Target: Peptidase M15C domain-containing protein, from a marine sediment metagenome

Target sequence: MYAYGTSSSAKLLTAHHELQETFELALSWQIYDIVIIYGWRGEEIQNQAFLDGNSTKEWPDSKHNILGPDGKPLSDAVDYGPWCYVPKLGKMGIPWDDTHAFAVIGGILLAASMQLGHEATYGGDWDMDGLTTDQTLMDWGHFERMT

Starting binder: SPKMILAAFALAFIAVLANAAGLEDDFDFSEVNKIAKKYTDGEDPKDFKKKMFKPFEKQYKKAVKKGKKPKRSLKKMKKYYGKMFDSLHYGLQQ

Structure prediction before any mutation:
């Protein structure tokens, strides 16, 4: 049975409750296992992601950087990945080359967000014309609240 | 099968939209059920995305003419349906 582990749960708790509910509902459908890579990101991690080309935003401009009124993390975005056996690794992991697996979870997340009444956007390129082209892995595994 | 999964999600999503629009008591699923069945039976999948949404669109518009005021606009619902459908369609084509 798929469940969020300690690390994924801790990261998910740093996100807006609408995102938490969406990811919990999506996993509860037991279709595909999900790992949480980032919820909230602090200044050091955010700026390193920018320098590495994994984010187009510097601190504090990312949806991952948002703080609540109490000064605690309240991310408007969650980065996720599929959790499965990866033949190239010979073990469980994130199949970074498998855009189809990311897209299945993205569709599940969109369905869950609609069921809960939460507006959200999936980071993958879904204009249908360029699904397999110049997308970065960051784009495929990014789910964010619309405000 | 990938077709069965996609059809099941599309049908379930139409039911969610009908409920969100306040149509759950009056929504006629007969046409969407027929379209989903033809698709899983191997019929041409062209326009399946549009064909599944069209009965909801028609019944939404009819309800608005009768004075119903849905919480969500048809434009927003269509956009969400499209995103969900396209993501699953691409993901299940492996």
């Amino acid at each position: 049975m798929y469940a969020y582990g300690t690390s994924s749960s801790a990261k998910l708790l740093t996100a807006h409750h609408e995102l938490q509910e969406t990811f919990e509902l999506a996993l509860s459908w037991q279709i595909y296992d999900i790992v949480i890579i980032y919820g909230w990101r602090g200044e050091e991690i955010q700026n390193q992601a920018f320098l590495d080309g994994n984010s187009t935003k510097e601190w504090p401009d990312s949806k991952h950087n948002i703080l609540g009124p109490d000064g605690k993390p309240l991310s408007d975005a969650v980065d996720y990945g599929p959790w499965c056996y990866v033949p190239k690794l010979g073990k469980m992991g994130i199949p970074w080359d498998d855009t189809h697996a990311f897209a299945v979870i993205g569709g599940i997340l969109l369905a869950a967000s609609m069921q809960l009444g939460h507006e959200a956007t999936y980071g993958g390129d879904w204009d249908m014309d360029g699904l397999t082209t110049d997308q970065t892995l960051m784009d495929w595994g990014h789910f964010e609240r619309m405000t | 099968s990938p077709k069965m999964i996609l059809a099941a999600f599309a049908l379930a999503f139409i039911a969610v939209l009908a409920n969100a629009a306040g149509l759950e008591d009056d929504f006629d699923f007969s046409e969407v059920n027929k379209i989903a069945k033809k698709y899983t039976d191997g019929e041409d999948p062209k326009d399946f995305k549009k064909k599944m949404f069209k009965p909801f669109e028609k019944q939404y518009k009819k309800a608005v003419k009768k004075g119903k005021k849905p919480k969500r606009s048809l434009k927003k619902m269509k956009k969400y349906y499209g995103k969900m459908f396209d993501s699953l369609h691409y993901g299940l084509q492996q």

All structures and effects on binding here are computed, not measured, and may be mistaken.

## Mutant 1

What does p.Ser87Ala do to the starting binder, our first template?

Result: A predicted loss, with no reliable binding pose. In the binder's fourth helix, Ser87 hydrogen-bonds to the backbone of target Ala103 and Gly107. Alanine lacks the hydroxyl, which probably explains the setback.

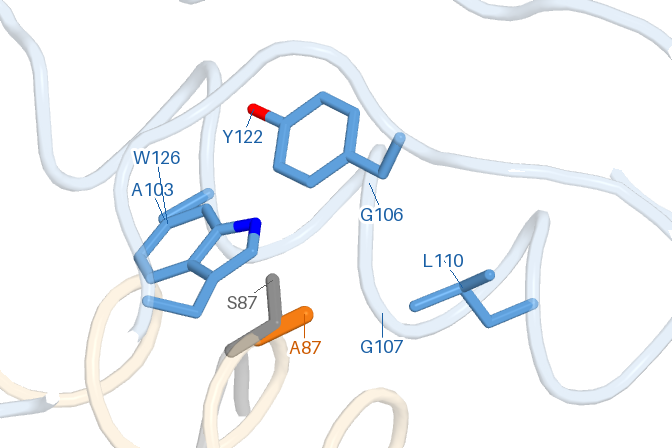
p.Ser87Ala overlaid on the template's pose near Ala103 and Gly107, with the old side chain gray, the new one orange and target residues blue. Throughout, dashed lines are the polar contacts of just the one model drawn; some don't hold up in repeat predictions, and the text doesn't count them.

## Mutant 2

How does the charge reversal p.Lys83Glu fare in helix 4?

Result: The prediction is a loss, and the binder's placement becomes uncertain. Lys83 only grazes target Leu110 and Thr121, so its contacts do not explain this.

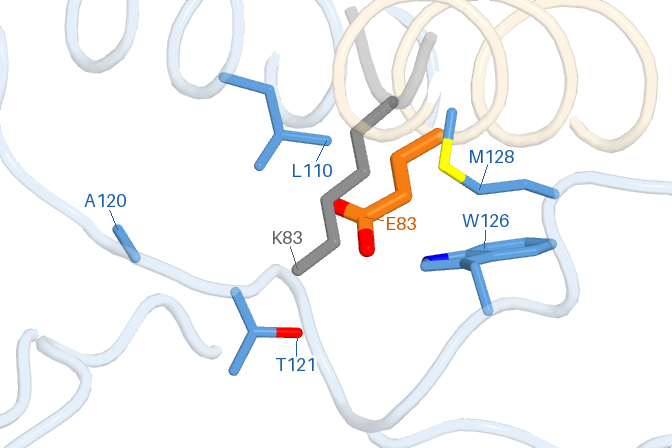
p.Lys83Glu near target Leu110 and Thr121.

## Mutant 3

What follows from p.Tyr80Glu, also in helix 4?

Result: A large predicted loss, without a dependable pose. Tyr80 rests against target Leu110, Met114 and Ala120 and hydrogen-bonds to the Ala120 backbone. A charged carboxylate likely suits this greasy patch poorly.

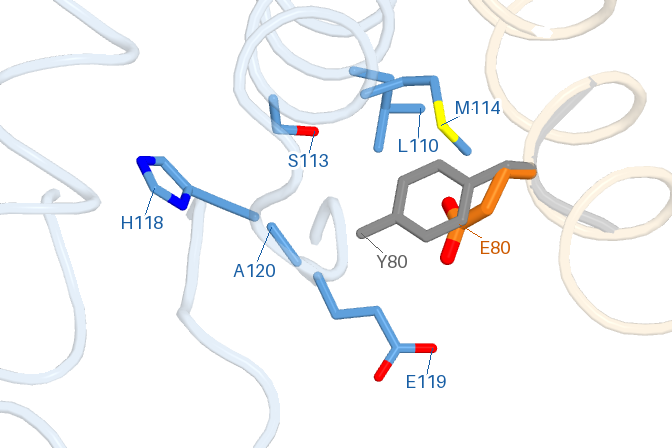
p.Tyr80Glu overlaid on the template's pose near target Leu110, Met114 and Ala120.

## Mutant 4

Does swapping isomers with p.Leu88Ile matter?

Result: It brings a large predicted gain, and this mutant becomes the template. Both side chains reach from helix 4 to target Val104 and Gly107, while binder Phe9 loses contact with target Ile108. Isoleucine branches closer to the backbone and may fit better, but the contacts do not account for so large an effect.

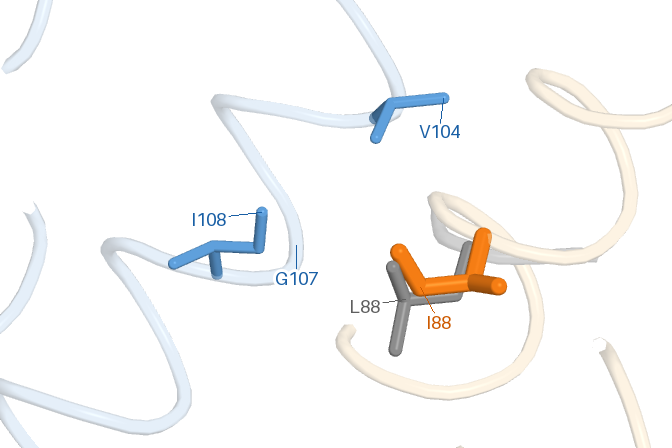
p.Leu88Ile beside target Val104, Gly107 and Ile108.

## Mutant 5

What happens with p.Arg72Ser, in the loop before helix 4?

Result: A large loss is predicted, and no convincing pose emerges. Arg72 lies against target Met114 and Gly117, which serine is probably too short to reach.

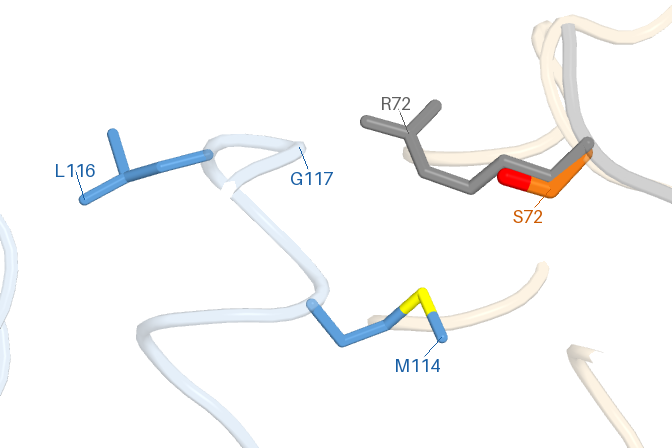
p.Arg72Ser near target Met114 and Gly117.

## Mutant 6

How does p.Tyr90Asn fare late in helix 4?

Result: The mutant shows a large predicted loss and cannot be placed reliably. Tyr90 hydrogen-bonds to target Thr99 and nestles among Thr99, His100, Ala103, Trp126 and Trp140. Asparagine is polar too, but presumably cannot both fill this site and reach the threonine.

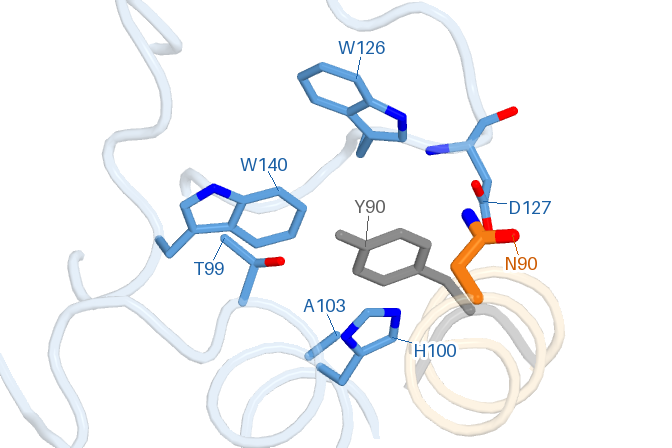
p.Tyr90Asn overlaid on the template's pose near target Thr99, His100, Trp126 and Trp140.

## Mutant 7

What about a longer side chain there, with p.Tyr90Arg?

Result: Another large predicted loss, again with an uncertain pose. Arginine has reach and can donate hydrogen bonds, but its flexible, charged side chain seems a poor substitute for tyrosine's flat, neutral ring.

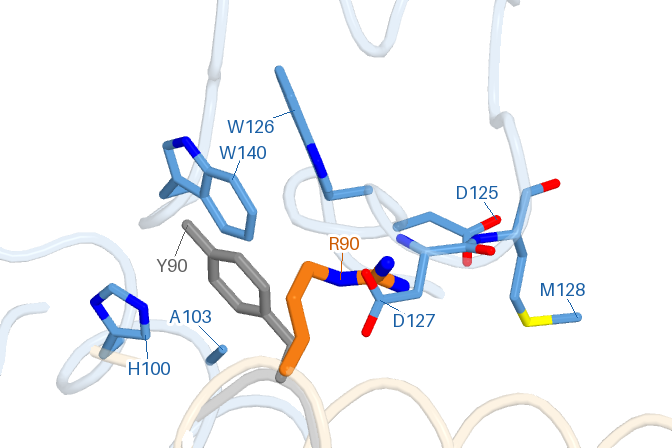
p.Tyr90Arg overlaid on the template's pose near target His100, Trp126 and Trp140.

## Mutant 8

What does p.Met77Phe do in helix 4?

Result: A predicted gain, so the template now carries both Ile88 and Phe77. Binder Met77 only brushes target Met114, whereas phenylalanine settles against it. Aromatic rings pair well with methionine, and the fuller hydrophobic contact plausibly explains the gain.

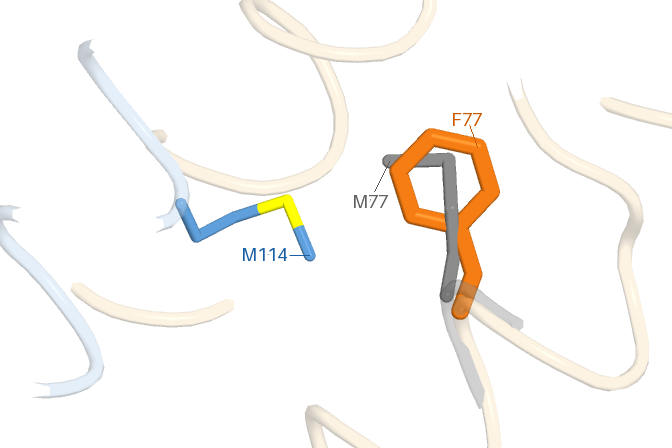
p.Met77Phe beside target Met114.

## Mutant 9

How does p.Tyr80Gln compare with this template?

Result: It gives a large predicted loss. Here Tyr80 touches target Leu110 and Met114 and hydrogen-bonds to Ser113 and the Ala120 backbone. Glutamine keeps only the Met114 contact, and binder Arg72 loses its hydrogen bond to the target's Gly117 backbone. Charge alone is therefore unlikely to explain the glutamate result.

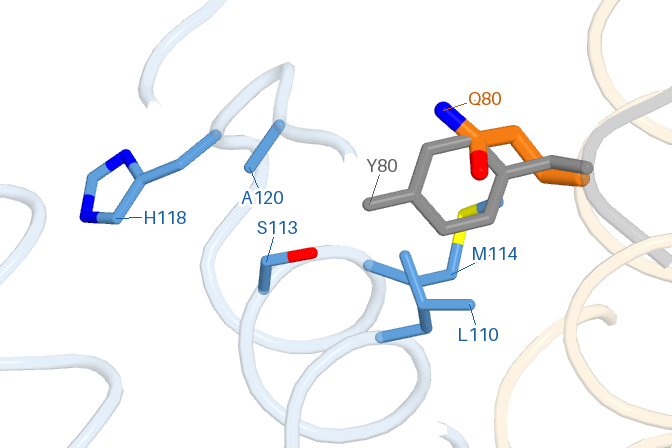
p.Tyr80Gln near target Leu110, Ser113, Met114 and Ala120.

## Mutant 10

And the shorter amide, p.Tyr80Asn?

Result: Again the predicted loss is large, this time without a trustworthy pose. Glutamate, glutamine and asparagine all lack tyrosine's ring and length, suggesting that this site needs hydrophobic bulk with a far-reaching polar tip.

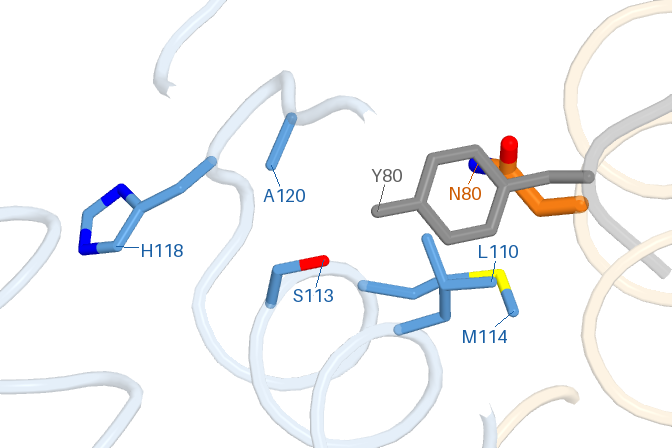
p.Tyr80Asn near target Leu110, Ser113, Met114 and Ala120.

## Mutant 11

What comes of p.Asp86His in helix 4?

Result: Predicted binding is essentially unchanged, and the template stays. Asp86 touches target Trp126 and sits near the like-charged Asp127. Histidine removes that pairing, keeps the Trp126 contact and adds one with Gly130, so the apparent repulsion may cost little.

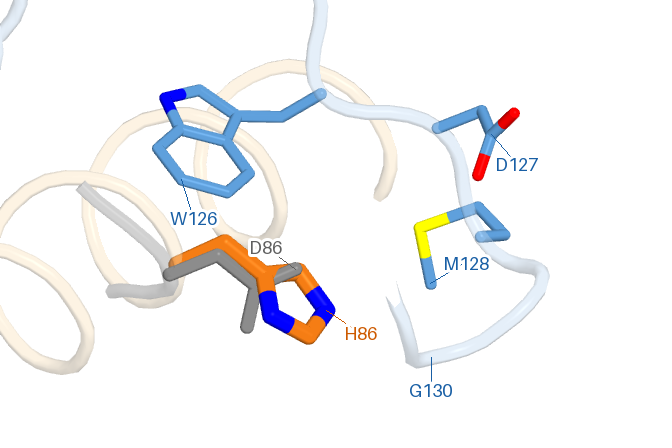
p.Asp86His near target Trp126, Asp127 and Gly130.

## Mutant 12

Does p.Gln93Asn make a difference in the binder's tail?

Result: No real change is predicted, and the edit is not kept. Either amide only skims target His100. Binder Ser87 loses its hydrogen bonds to the target's Ala103 and Gly107 backbone without evident cost, which tempers the explanation offered for p.Ser87Ala.

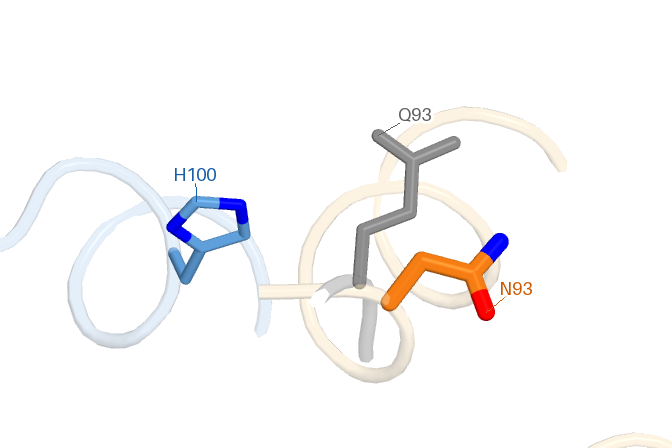
p.Gln93Asn near target His100.

## Mutant 13

What does removing a hydroxyl with p.Tyr90Phe do?

Result: The outcome is a large predicted loss. Phenylalanine still contacts target Thr99, His100, Ala103 and Trp126, but trades Trp140 for Leu131 and cannot hydrogen-bond to Thr99. Binder Asp86 also loses contact with target Trp126. Together with the asparagine and arginine mutants, this suggests that both ring and hydroxyl matter.

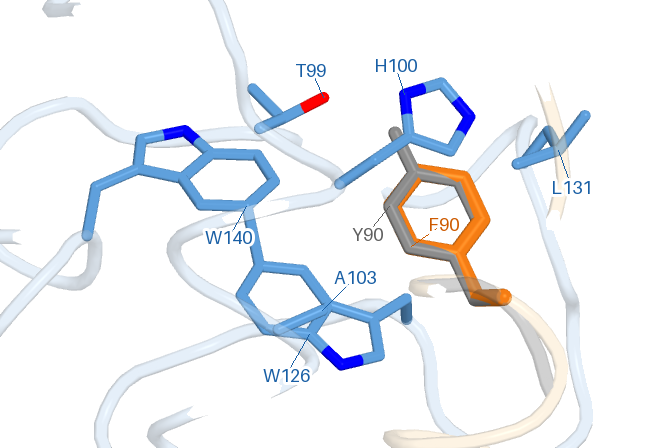
p.Tyr90Phe among target Thr99, His100, Trp126, Leu131 and Trp140.

## Mutant 14

How does p.Ala20Tyr fare in helix 1?

Result: A large predicted loss. Ala20 touches target Met114, and tyrosine reaches Gly117 as well. Binder Arg72 loses its contact and hydrogen bond with Gly117, and Tyr80 its hydrogen bond to target Ala120. New contacts form from binder Phe9, Arg72 and Lys83 to target Ile108, Glu119 and Thr121, respectively, but the bulky ring seems to displace more valuable ones.

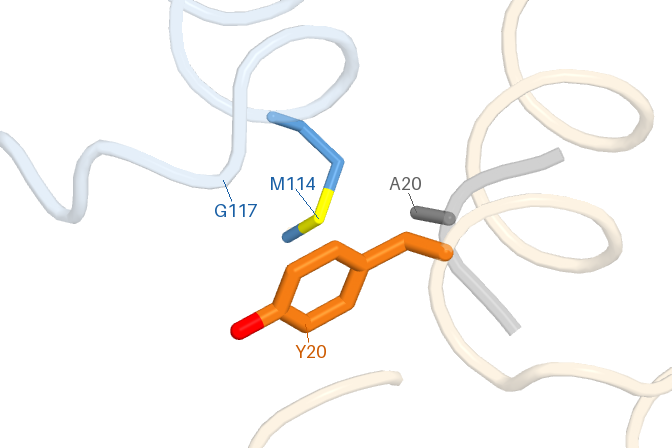
p.Ala20Tyr beside target Met114 and Gly117.

## Mutant 15

What is the effect of p.Lys49Asp in helix 3?

Result: The prediction shows a large loss. Lys49 hydrogen-bonds to the backbone of target Met128, while aspartate makes no lasting contact, and binder Asp86 loses touch with target Trp126. A short, negative side chain probably suits this loop poorly, since target Asp127 and Asp129 flank Met128.

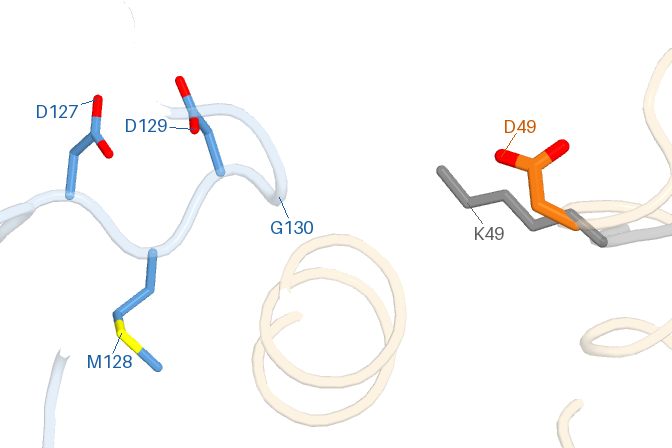
p.Lys49Asp near target Asp127, Met128 and Asp129.

## Mutant 16

What happens with p.Lys78Met in helix 4?

Result: This is a large predicted loss. Lys78 leans on target Met128, but methionine holds no steady contact, and binder Ser87 loses a hydrogen bond to target Tyr122. Lysine's positive charge may help near the acidic loop.

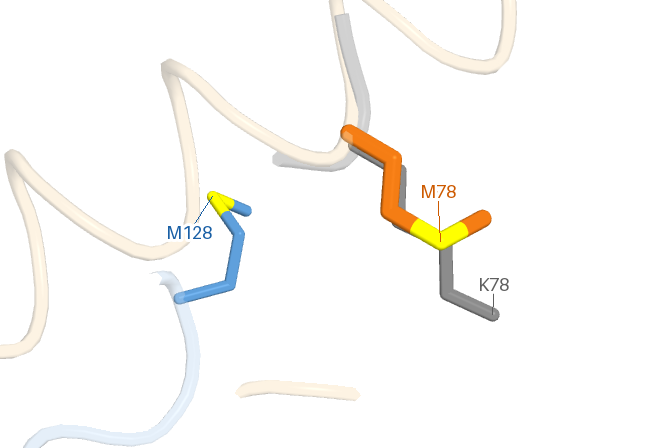
p.Lys78Met near target Met128.

## The final design

The best design carries p.Met77Phe + p.Leu88Ile. It shows a large predicted gain over the starting binder, and its interface is modelled with confidence.

Final binder: SPKMILAAFALAFIAVLANAAGLEDDFDFSEVNKIAKKYTDGEDPKDFKKKMFKPFEKQYKKAVKKGKKPKRSLKKFKKYYGKMFDSIHYGLQQ

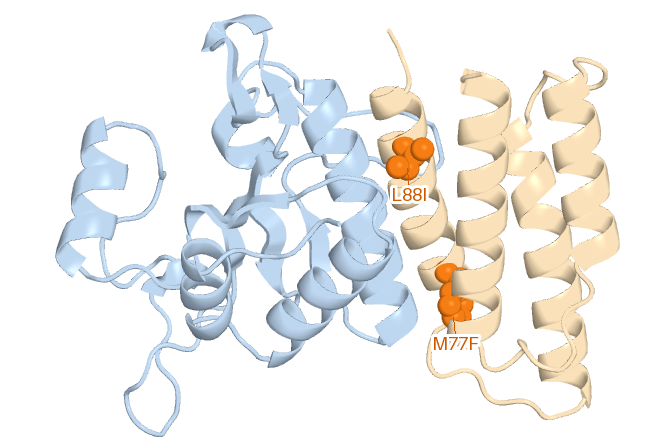
The final complex, with the target pale blue, the binder pale orange and the side chains that differ from the start as orange spheres.

## What this target wants

The predictions favor a binder whose fourth helix carries the interface through two tyrosines. Tyr80 covers target Leu110 and Met114 while hydrogen-bonding to Ser113 and Ala120, and Tyr90 sits among His100, Trp126 and Trp140 while bonding to Thr99. Each seems to need a ring with a polar tip.

Hydrophobic fit also counts, with isoleucine favored at binder position 88, against target Val104 and Gly107, and phenylalanine at 77, against Met114. The predictions further favor serine at 87, small alanine at 20, and long, positive side chains at 49, 72, 78 and 83. Positions 86 and 93 each tolerate the one alternative tried.

The changes to avoid, on these predictions, are replacing either tyrosine, adding bulk at 20, shortening Arg72, making position 49 or 83 acidic, and removing the charge at 78.